# Designing an antibody Fv against a bacterial DUF4160 domain-containing protein

The target, a DUF4160 domain-containing protein: MLLLPSIKVGAWRLVVIPGDHEPRHVHARYGSAEANEVVAEIAADGTVKIRRANRALSRAQVRRALELVAEYSAGLMQLWETYC

The starting Fv, numbered sequentially along each chain: VH: DVQLQESGPSLVKPSQTLSLTCSVTGDSITINGWSWIRKFPGNRLEYMGYVNYSGSTSYNPSLKSRISITRDTSKNQYYLDLNSVTTEDTATYYCANLRLDYWGQGTLVTVSA VL: DIVLTQSPATLSVTPGNSVSLSCRASQSVYNLLHWYQQKSHESPRLLIKFADDLESGIPSRFSGSGSGTDFTLSINSVETEDFGMYFCQQGFSTPYTFGGGTKLEIK

Predicted structure:
């Protein structure tokens, strides 16, 4: 459908959905399937908290997604500011 | 469907404040973020800053003590104030949404004694 | 500030030929790099967003590629209406910055 604002890292896409409301959150999606995602909140200080993860993702993939959201949090917060 | 239009003086004297208005039609300014950008002679573009949907601002550090971006939601307008201008502030000034996909036509402001 | 270096500064081309314009960032901006066209006496016009996503209403002869620090705007079979300035812009970190531009002119 529409390409969403995102940062791409390997097979991961760290996605911001335009028009979403607080608390600030991002969708870390693995591969081409939108359902293969971890949803994480980013606090004002940049700390990351998991909101949910699709059961299809392994524990290692969930950990990797959270690491990526934390590593890229500054850029993701700017995407949120621009699109949300 | 969104349209932006800059207005204000075309000539400003050094040390004065440059004040510009952006009038927005086709959308409410409260649901989006809004930017000011300028283009210097020689085709150099500079992002000046923005006001977001909640009224919070972000300014280019190169302008931080001189710039103010405000809005009047009842008039669906937002504003640029740039203090203590010099001839180096001569530029075409654009308003645009924060996503930078809608731009005004631009207004040339010359700073000259 | 993230510096975007565009090359060449001027590109002369005969209509019908294809060109590529370069933008290099001083640090990674991932895919948060956008391309604009500005013709004489007009406002900038968004062409490509997120490095490779063609904006609605832009002719398919325009395309973008790259990620990280190296980006390319390609124009296949340049038309006379394409002459003007082209700018890249990073949307990764404030302040947002623009490249110095490439002037596309008739040969």
């Amino acid at each position: 459908m529409l390409l969403l604002p995102s940062i791409k890292v390997g097979a991961w896409r760290l996605v911001v959905i335009p028009g979403d409301h607080e608390p600030r959150h991002v969708h870390a999606r693995y591969g081409s399937a939108e359902a293969n995602e971890v949803v994480a909140e980013i606090a004002a200080d940049g700390t990351v908290k998991i909101r949910r993860a699709n059961r299809a993702l392994s524990r290692a993939q969930v950990r990797r997604a959270l690491e990526l959201v934390a590593e890229y949090s500054a850029g993701l917060m700017q995407l949120w500011e621009t699109y949300c | 469907d969104v349209q932006l239009q800059e207005s204000g003086p075309s000539l400003v004297k050094p040390s004065q404040t440059l004040s510009l208005t952006c009038s927005v039609t086709g959308d409410s300014i409260t649901i989006n973020g809004w930017s000011w950008i300028r283009k210097f002679p020689g085709n150099r573009l500079e992002y000046m800053g923005y006001v977001n949907y909640s009224g919070s601002t972000s300014y280019n550090p190169s302008l931080k003590s001189r710039i103010s971006i405000t809005r009047d939601t009842s008039k669906n307008q937002y504003y640029l104030d740039l203090n203590s201008v010099t001839t180096e502030d001569t530029a075409t000034y654009y308003c645009a949404n924060l996503r930078l996909d809608y731009w005004g036509q631009g207004t040339l402001v010359t700073v000259s004694a | 500030d993230i510096v975007l270096t565009q090359s060449p500064a001027t590109l002369s081309v005969t209509p019908g030929n294809s060109v590529s314009l370069s933008c290099r960032a001083s640090q990674s901006v991932y895919n948060l790099l956008h391309w604009y066209q500005q013709k004489s006496h007009e406002s900038p016009r968004l062409l490509i967003k997120f490095a490779d996503d063609l904006e609605s209403g832009i002719p398919s002869r325009f395309s973008g590629s790259g990620s990280g620090t190296d980006f390319t705007l390609s124009i296949n079979s340049v038309e006379t209406e394409d002459f003007g300035m082209y700018f890249c812009q990073q949307g990764f970190s404030t302040p947002y910055t623009f490249g110095g531009g490439t002037k596309l002119e008739i040969k």

All structures and binding outcomes here are computer predictions, based on how a model rates the interface, and none is measured.

## The light-chain loops

What happens when light-chain F92, in CDR-L3, becomes lysine? F92K is predicted to be advantageous. The phenylalanine rests on the target's helical G75, whereas lysine only grazes G75 and Q78. Light-chain N31 gains a hydrogen bond to the target's K8 backbone, and light-chain F50 takes over from L32 against target L79. Removing the ring may let neighbouring loops settle better. This design becomes the parent.

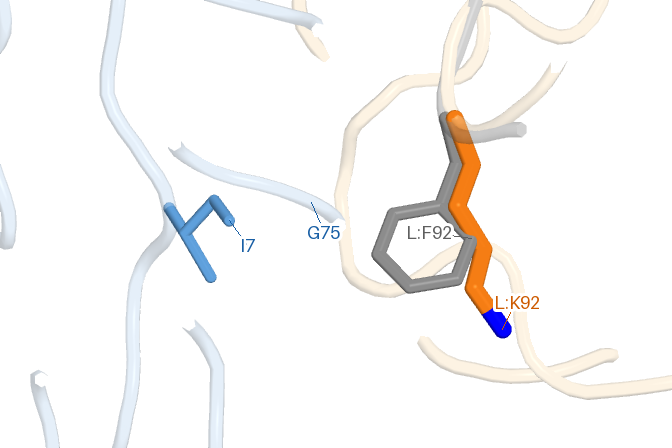
Light-chain F92K near target I7 and G75, with the old side chain gray, the new one orange and the target blue. In every panel, a dashed line is a polar contact in that particular model; some don't hold up in repeat predictions, and the text doesn't count them.

How does the parent respond to light-chain N31L with D53E? The pair is predicted to be severely damaging, leaving no reliable pose. In the parent, N31 hydrogen-bonds to the target's backbone at S6 and K8, and D53 lies against target L3. Leucine's side chain cannot make such bonds, a plausible cause, though the longer glutamate may contribute.

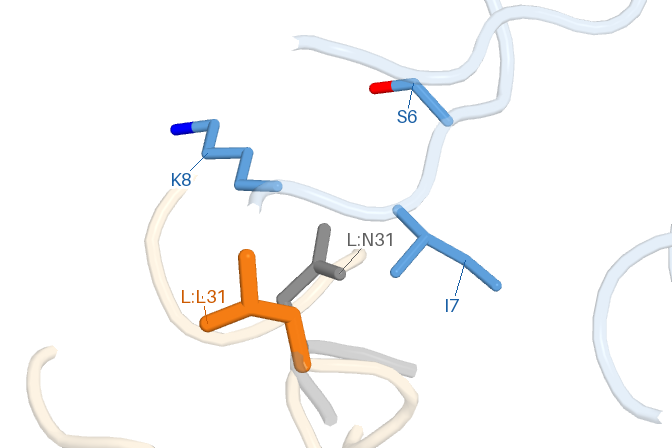
Light-chain N31L, laid onto the parent's pose, beside target S6, I7 and K8.

What about light-chain L32A with F50L? The prediction is heavily damaging, and the model cannot place the Fv with confidence. L32 normally touches the target's I7, while F50 covers its P5, L79 and Y83. Shrinking both probably leaves this hydrophobic patch poorly filled.

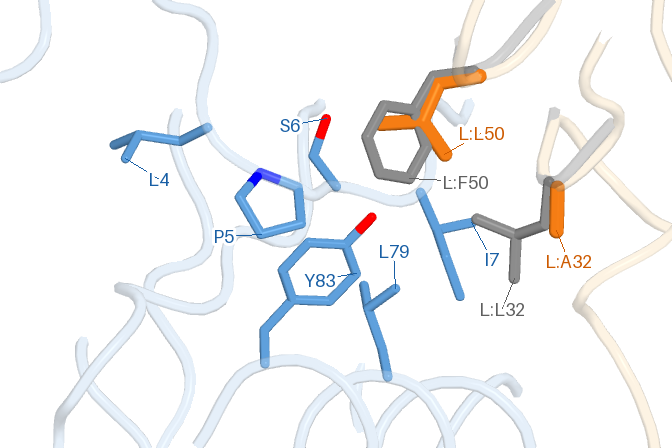
Light-chain L32A and F50L, laid onto the parent's pose, with target L4, P5, S6, I7, L79 and Y83.

How do light-chain D52G and D53Y fare in CDR-L2? Together they are predicted to be very damaging, with no dependable pose. Glycine gives up D52's salt bridge to the target's K8, and tyrosine adds bulk where D53 meets target L3. Either could be responsible.

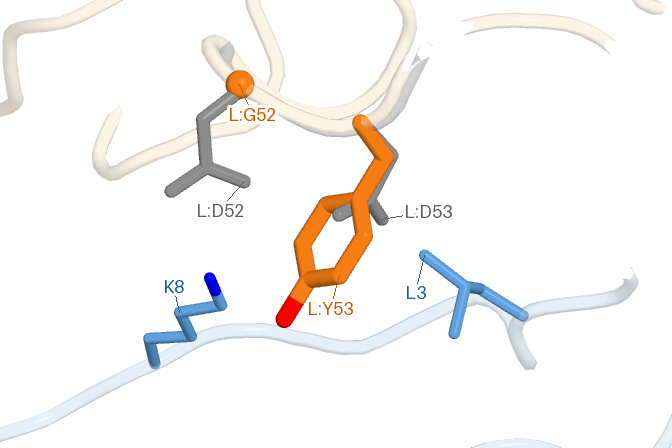
Light-chain D52G and D53Y, laid onto the parent's pose, near target L3 and K8.

What does tyrosine do at light-chain position 92? K92Y is predicted to be damaging. The ring leans on the target's G75 as phenylalanine did, and contact with target L79 passes from light-chain F50 back to L32. Both aromatics trail lysine, suggesting that a flexible, polar side chain suits this spot better.

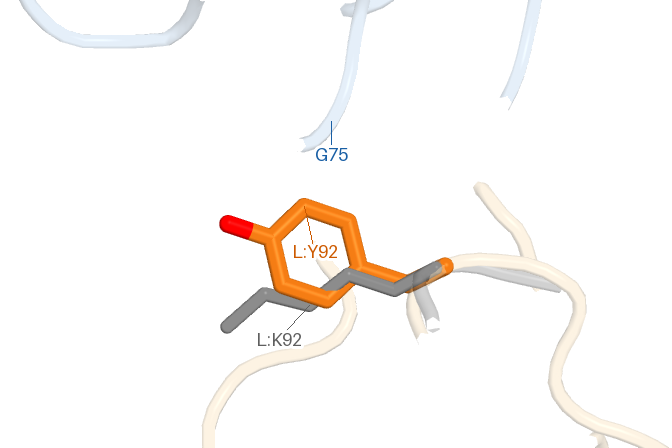
Light-chain K92Y beside target G75.

## CDR-H2 and the surrounding loops

Can proline stand in for heavy-chain Y50? Y50P is predicted to be severely damaging, and no credible pose emerges. The tyrosine lies against the target's helical E81 and hydrogen-bonds to it. Proline offers neither the reach nor the hydroxyl, and may also distort the backbone.

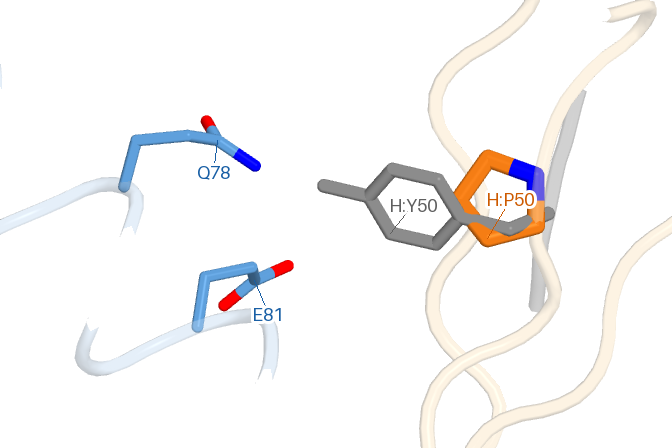
Heavy-chain Y50P, laid onto the parent's pose, near target Q78 and E81.

What follows from heavy-chain Y53A with light-chain N31D? The model predicts a highly damaging effect and finds no convincing pose. Alanine removes the ring that touches the target's terminal C84. Aspartate keeps N31's shape but loses its hydrogen-donating amide, which may matter against the target's backbone at S6 and K8. This trial cannot separate the two effects.

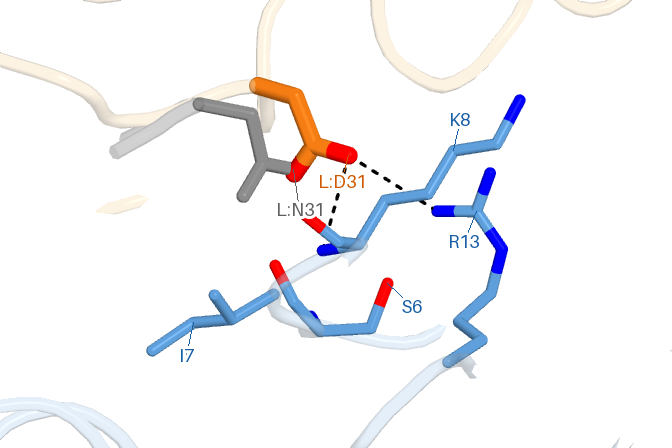
Light-chain N31D with target S6, I7, K8 and R13.

How does leucine fare at light-chain position 94? T94L is predicted to be strongly damaging, with the pose left uncertain. The threonine only brushes the target's Q78, so lost contact explains little. A larger, nonpolar side chain may crowd this site or disturb CDR-L3.

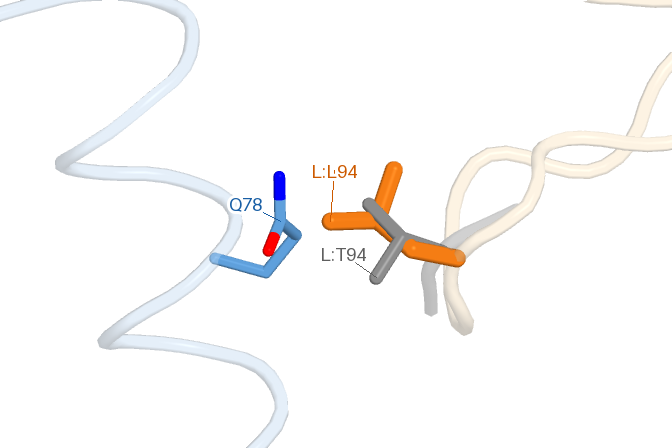
Light-chain T94L, laid onto the parent's pose, beside target Q78.

What comes of heavy-chain Y53I with R99Q? The combination is predicted to be advantageous. Isoleucine keeps the contact with the target's C84 and also reaches G19. In CDR-H3, glutamine stays against target Y83 but gives up arginine's contact with T82 and hydrogen bond to the Y83 backbone.

The pose shifts: heavy-chain Y50 moves from target E81 to T82, heavy-chain N52 and S54 bond to the backbone of E81 and C84 respectively, and light-chain L32 leaves target I7. Smaller side chains may fit the target's end better, though neither mutation can be credited alone. Both join the parent.

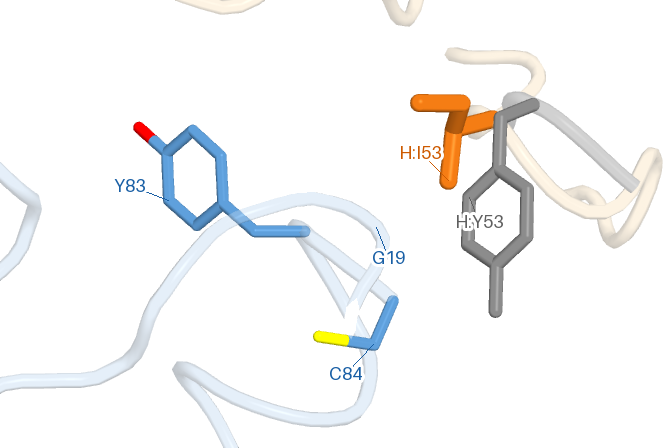
Heavy-chain Y53I near target G19, Y83 and C84, with the old binder laid onto the new pose.

What is the effect of light-chain D53T with Y96R? These mutations are predicted to be advantageous together. Threonine still touches the target's L3, now without a charge beside that hydrophobic residue. Arginine keeps tyrosine's hydrogen bond to target T82, although the ring's packing is lost.

The pose shifts again, so that heavy-chain Y50 and N52 both hydrogen-bond to the target's E81 side chain, while heavy-chain I53 leaves G19. The restored grip on E81 may explain the gain. Both mutations are carried forward.

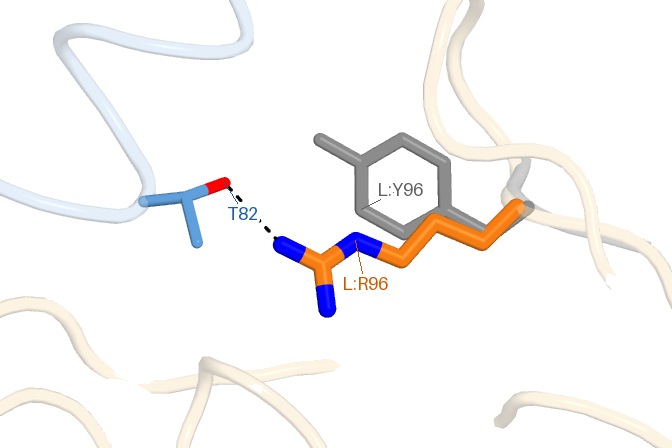
Light-chain Y96R beside target T82, with the old binder laid onto the new pose.

How about heavy-chain I53T with light-chain T94S? The pair is predicted to be tolerated, with essentially no change. Threonine only skims the target's C84, and serine brushes Q78 as its predecessor did. Heavy-chain N52 and Q99 lose packing on target E81 and T82 respectively. Small polar residues seem acceptable at both sites, but the parent stays.

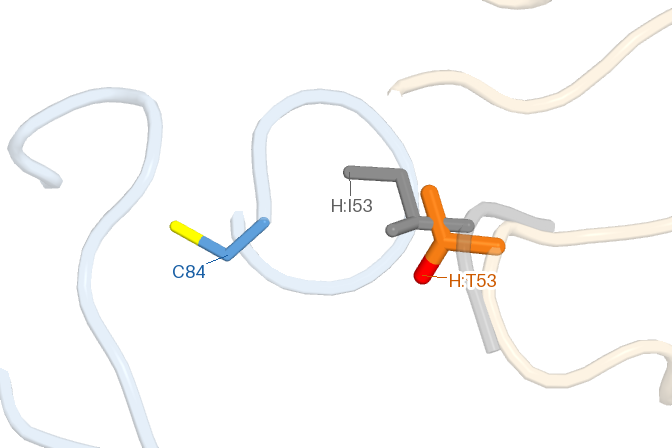
Heavy-chain I53T beside target C84.

## Around the target's T82 and Y83

What does tryptophan do at heavy-chain position 99? Q99W is predicted to be severely damaging. In the current parent, glutamine hydrogen-bonds to the target's T82 backbone and nestles against T82 and Y83. Tryptophan does the same, so the contacts do not explain the drop, though its bulk might strain the fit.

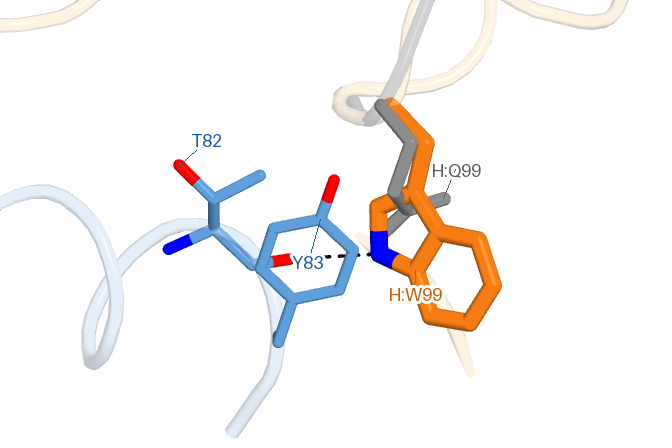
Heavy-chain Q99W with target T82 and Y83.

And in the light-chain framework, what of K49W? A damaging effect is predicted. Lysine has no lasting contact with the target, whereas tryptophan reaches its L3 and Y83. Light-chain F50 also gains L3, and light-chain D52 forms a salt bridge with target K8. These additions leave the loss unexplained, and show that more contact need not improve a design.

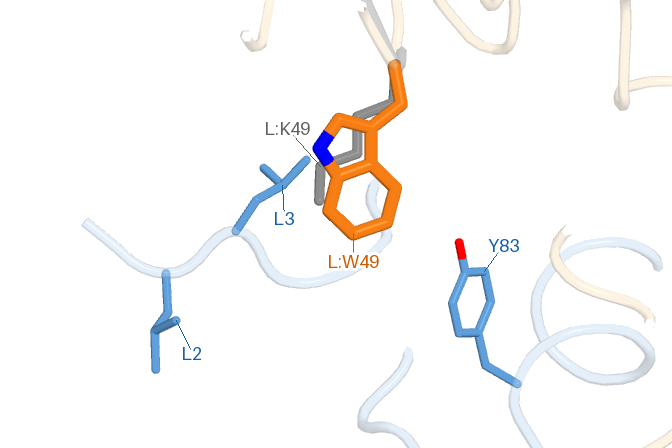
Light-chain K49W near target L2, L3 and Y83.

What happens with heavy-chain N52Y and light-chain R96I? The pairing is predicted to be very damaging, and no trustworthy pose results. In the parent, N52 hydrogen-bonds to the target's E81 and R96 to its T82. Tyrosine may be too large for the first role, and isoleucine's side chain cannot fill the second.

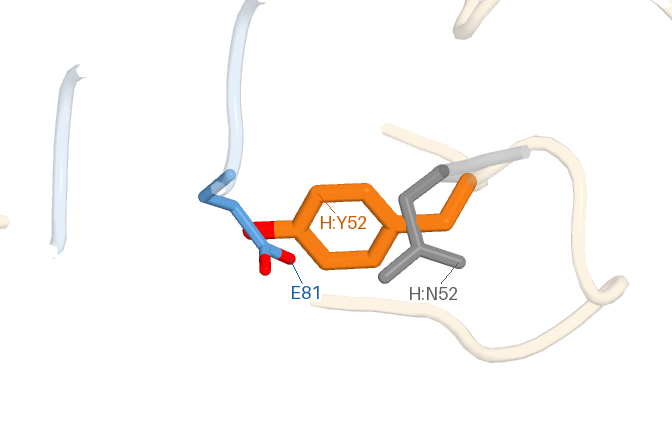
Heavy-chain N52Y, laid onto the parent's pose, beside target E81.

How does heavy-chain Q99S fare with light-chain R96Y? This trial is predicted to be damaging. Serine touches the target's Y83 but loses glutamine's hold on T82. Tyrosine bonds to target Q78 and T82, yet light-chain Y30 and L32 leave target G75, and light-chain F50 leaves L79. The light chain appears to sit less snugly on the helix.

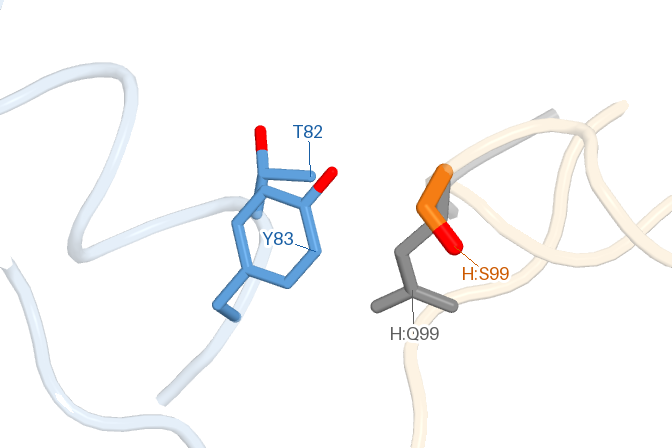
Heavy-chain Q99S, from the variant with light-chain R96Y, near target T82 and Y83.

What if heavy-chain Q99S comes with light-chain R96H instead? The prediction is again damaging. Serine retains only the target's Y83, histidine bonds to Q78 in place of T82, and light-chain Y30 and L32 again leave target G75. Serine may be too short, but both trials also remove the arginine, so the cause stays open.

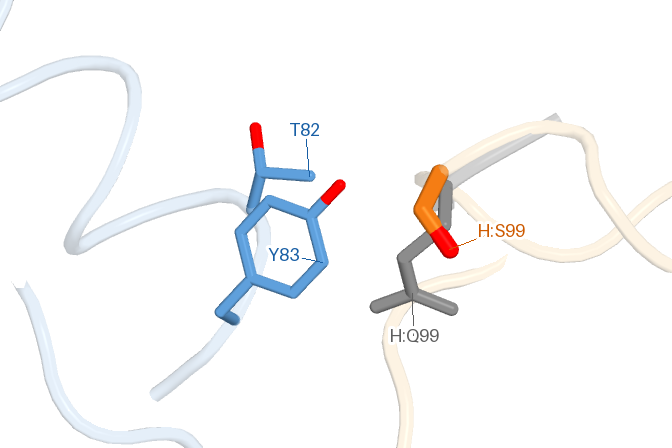
Heavy-chain Q99S, from the variant with light-chain R96H, near target T82 and Y83.

## The target's E81 and Y72

What results from heavy-chain N52G with light-chain Y30W? The two are predicted to be damaging. Glycine loses asparagine's hydrogen bond and hardly reaches the target's E81, while tryptophan covers target I7, Y72 and G75 as tyrosine did. Light-chain N31 and D52 gain links to target K8 and F50 reaches L3, but light-chain L32 leaves G75. The weakened hold on E81 is a likely, though unproven, cause.

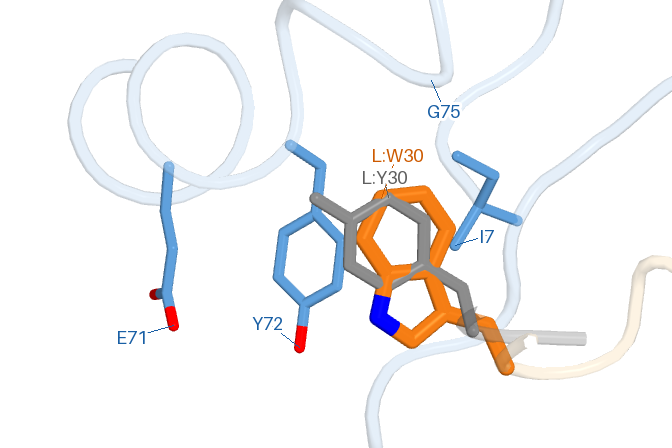
Light-chain Y30W with target I7, E71, Y72 and G75.

## What this target wants

The best design carries heavy-chain Y53I and R99Q with light-chain D53T, F92K and Y96R. It is predicted to bind far better than the start, with a confidently modelled interface.

Its sequence: VH: DVQLQESGPSLVKPSQTLSLTCSVTGDSITINGWSWIRKFPGNRLEYMGYVNISGSTSYNPSLKSRISITRDTSKNQYYLDLNSVTTEDTATYYCANLQLDYWGQGTLVTVSA VL: DIVLTQSPATLSVTPGNSVSLSCRASQSVYNLLHWYQQKSHESPRLLIKFADTLESGIPSRFSGSGSGTDFTLSINSVETEDFGMYFCQQGKSTPRTFGGGTKLEIK

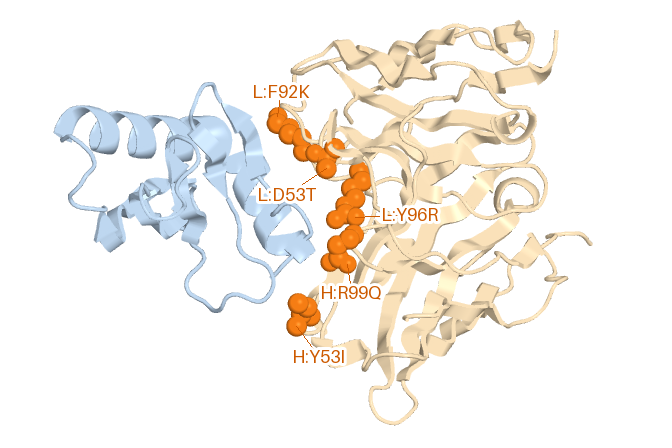
The final complex, with the target pale blue, the binder pale orange and side chains that differ from the start as orange spheres.

The predictions favor hydrogen-bonding side chains along the end of the target's helix: heavy-chain Y50 and N52 for E81, and heavy-chain Q99 and light-chain R96 for T82, with heavy-chain L98 packed alongside. They also favor aromatic and aliphatic cover from light-chain Y30, L32 and F50 over the target's P5, I7, Y72, G75, L79 and Y83, with light-chain N31 bonding to the backbone at S6.

At the edges, the model accepts isoleucine or threonine at heavy-chain 53, near target C84, and threonine at light-chain 53, near L3. Much of this evidence comes from paired mutations. The clearest predicted things to avoid, each tested alone, are proline at heavy-chain 50, tryptophan at heavy-chain 99 or light-chain 49, leucine at light-chain 94, and phenylalanine or tyrosine in place of lysine at light-chain 92.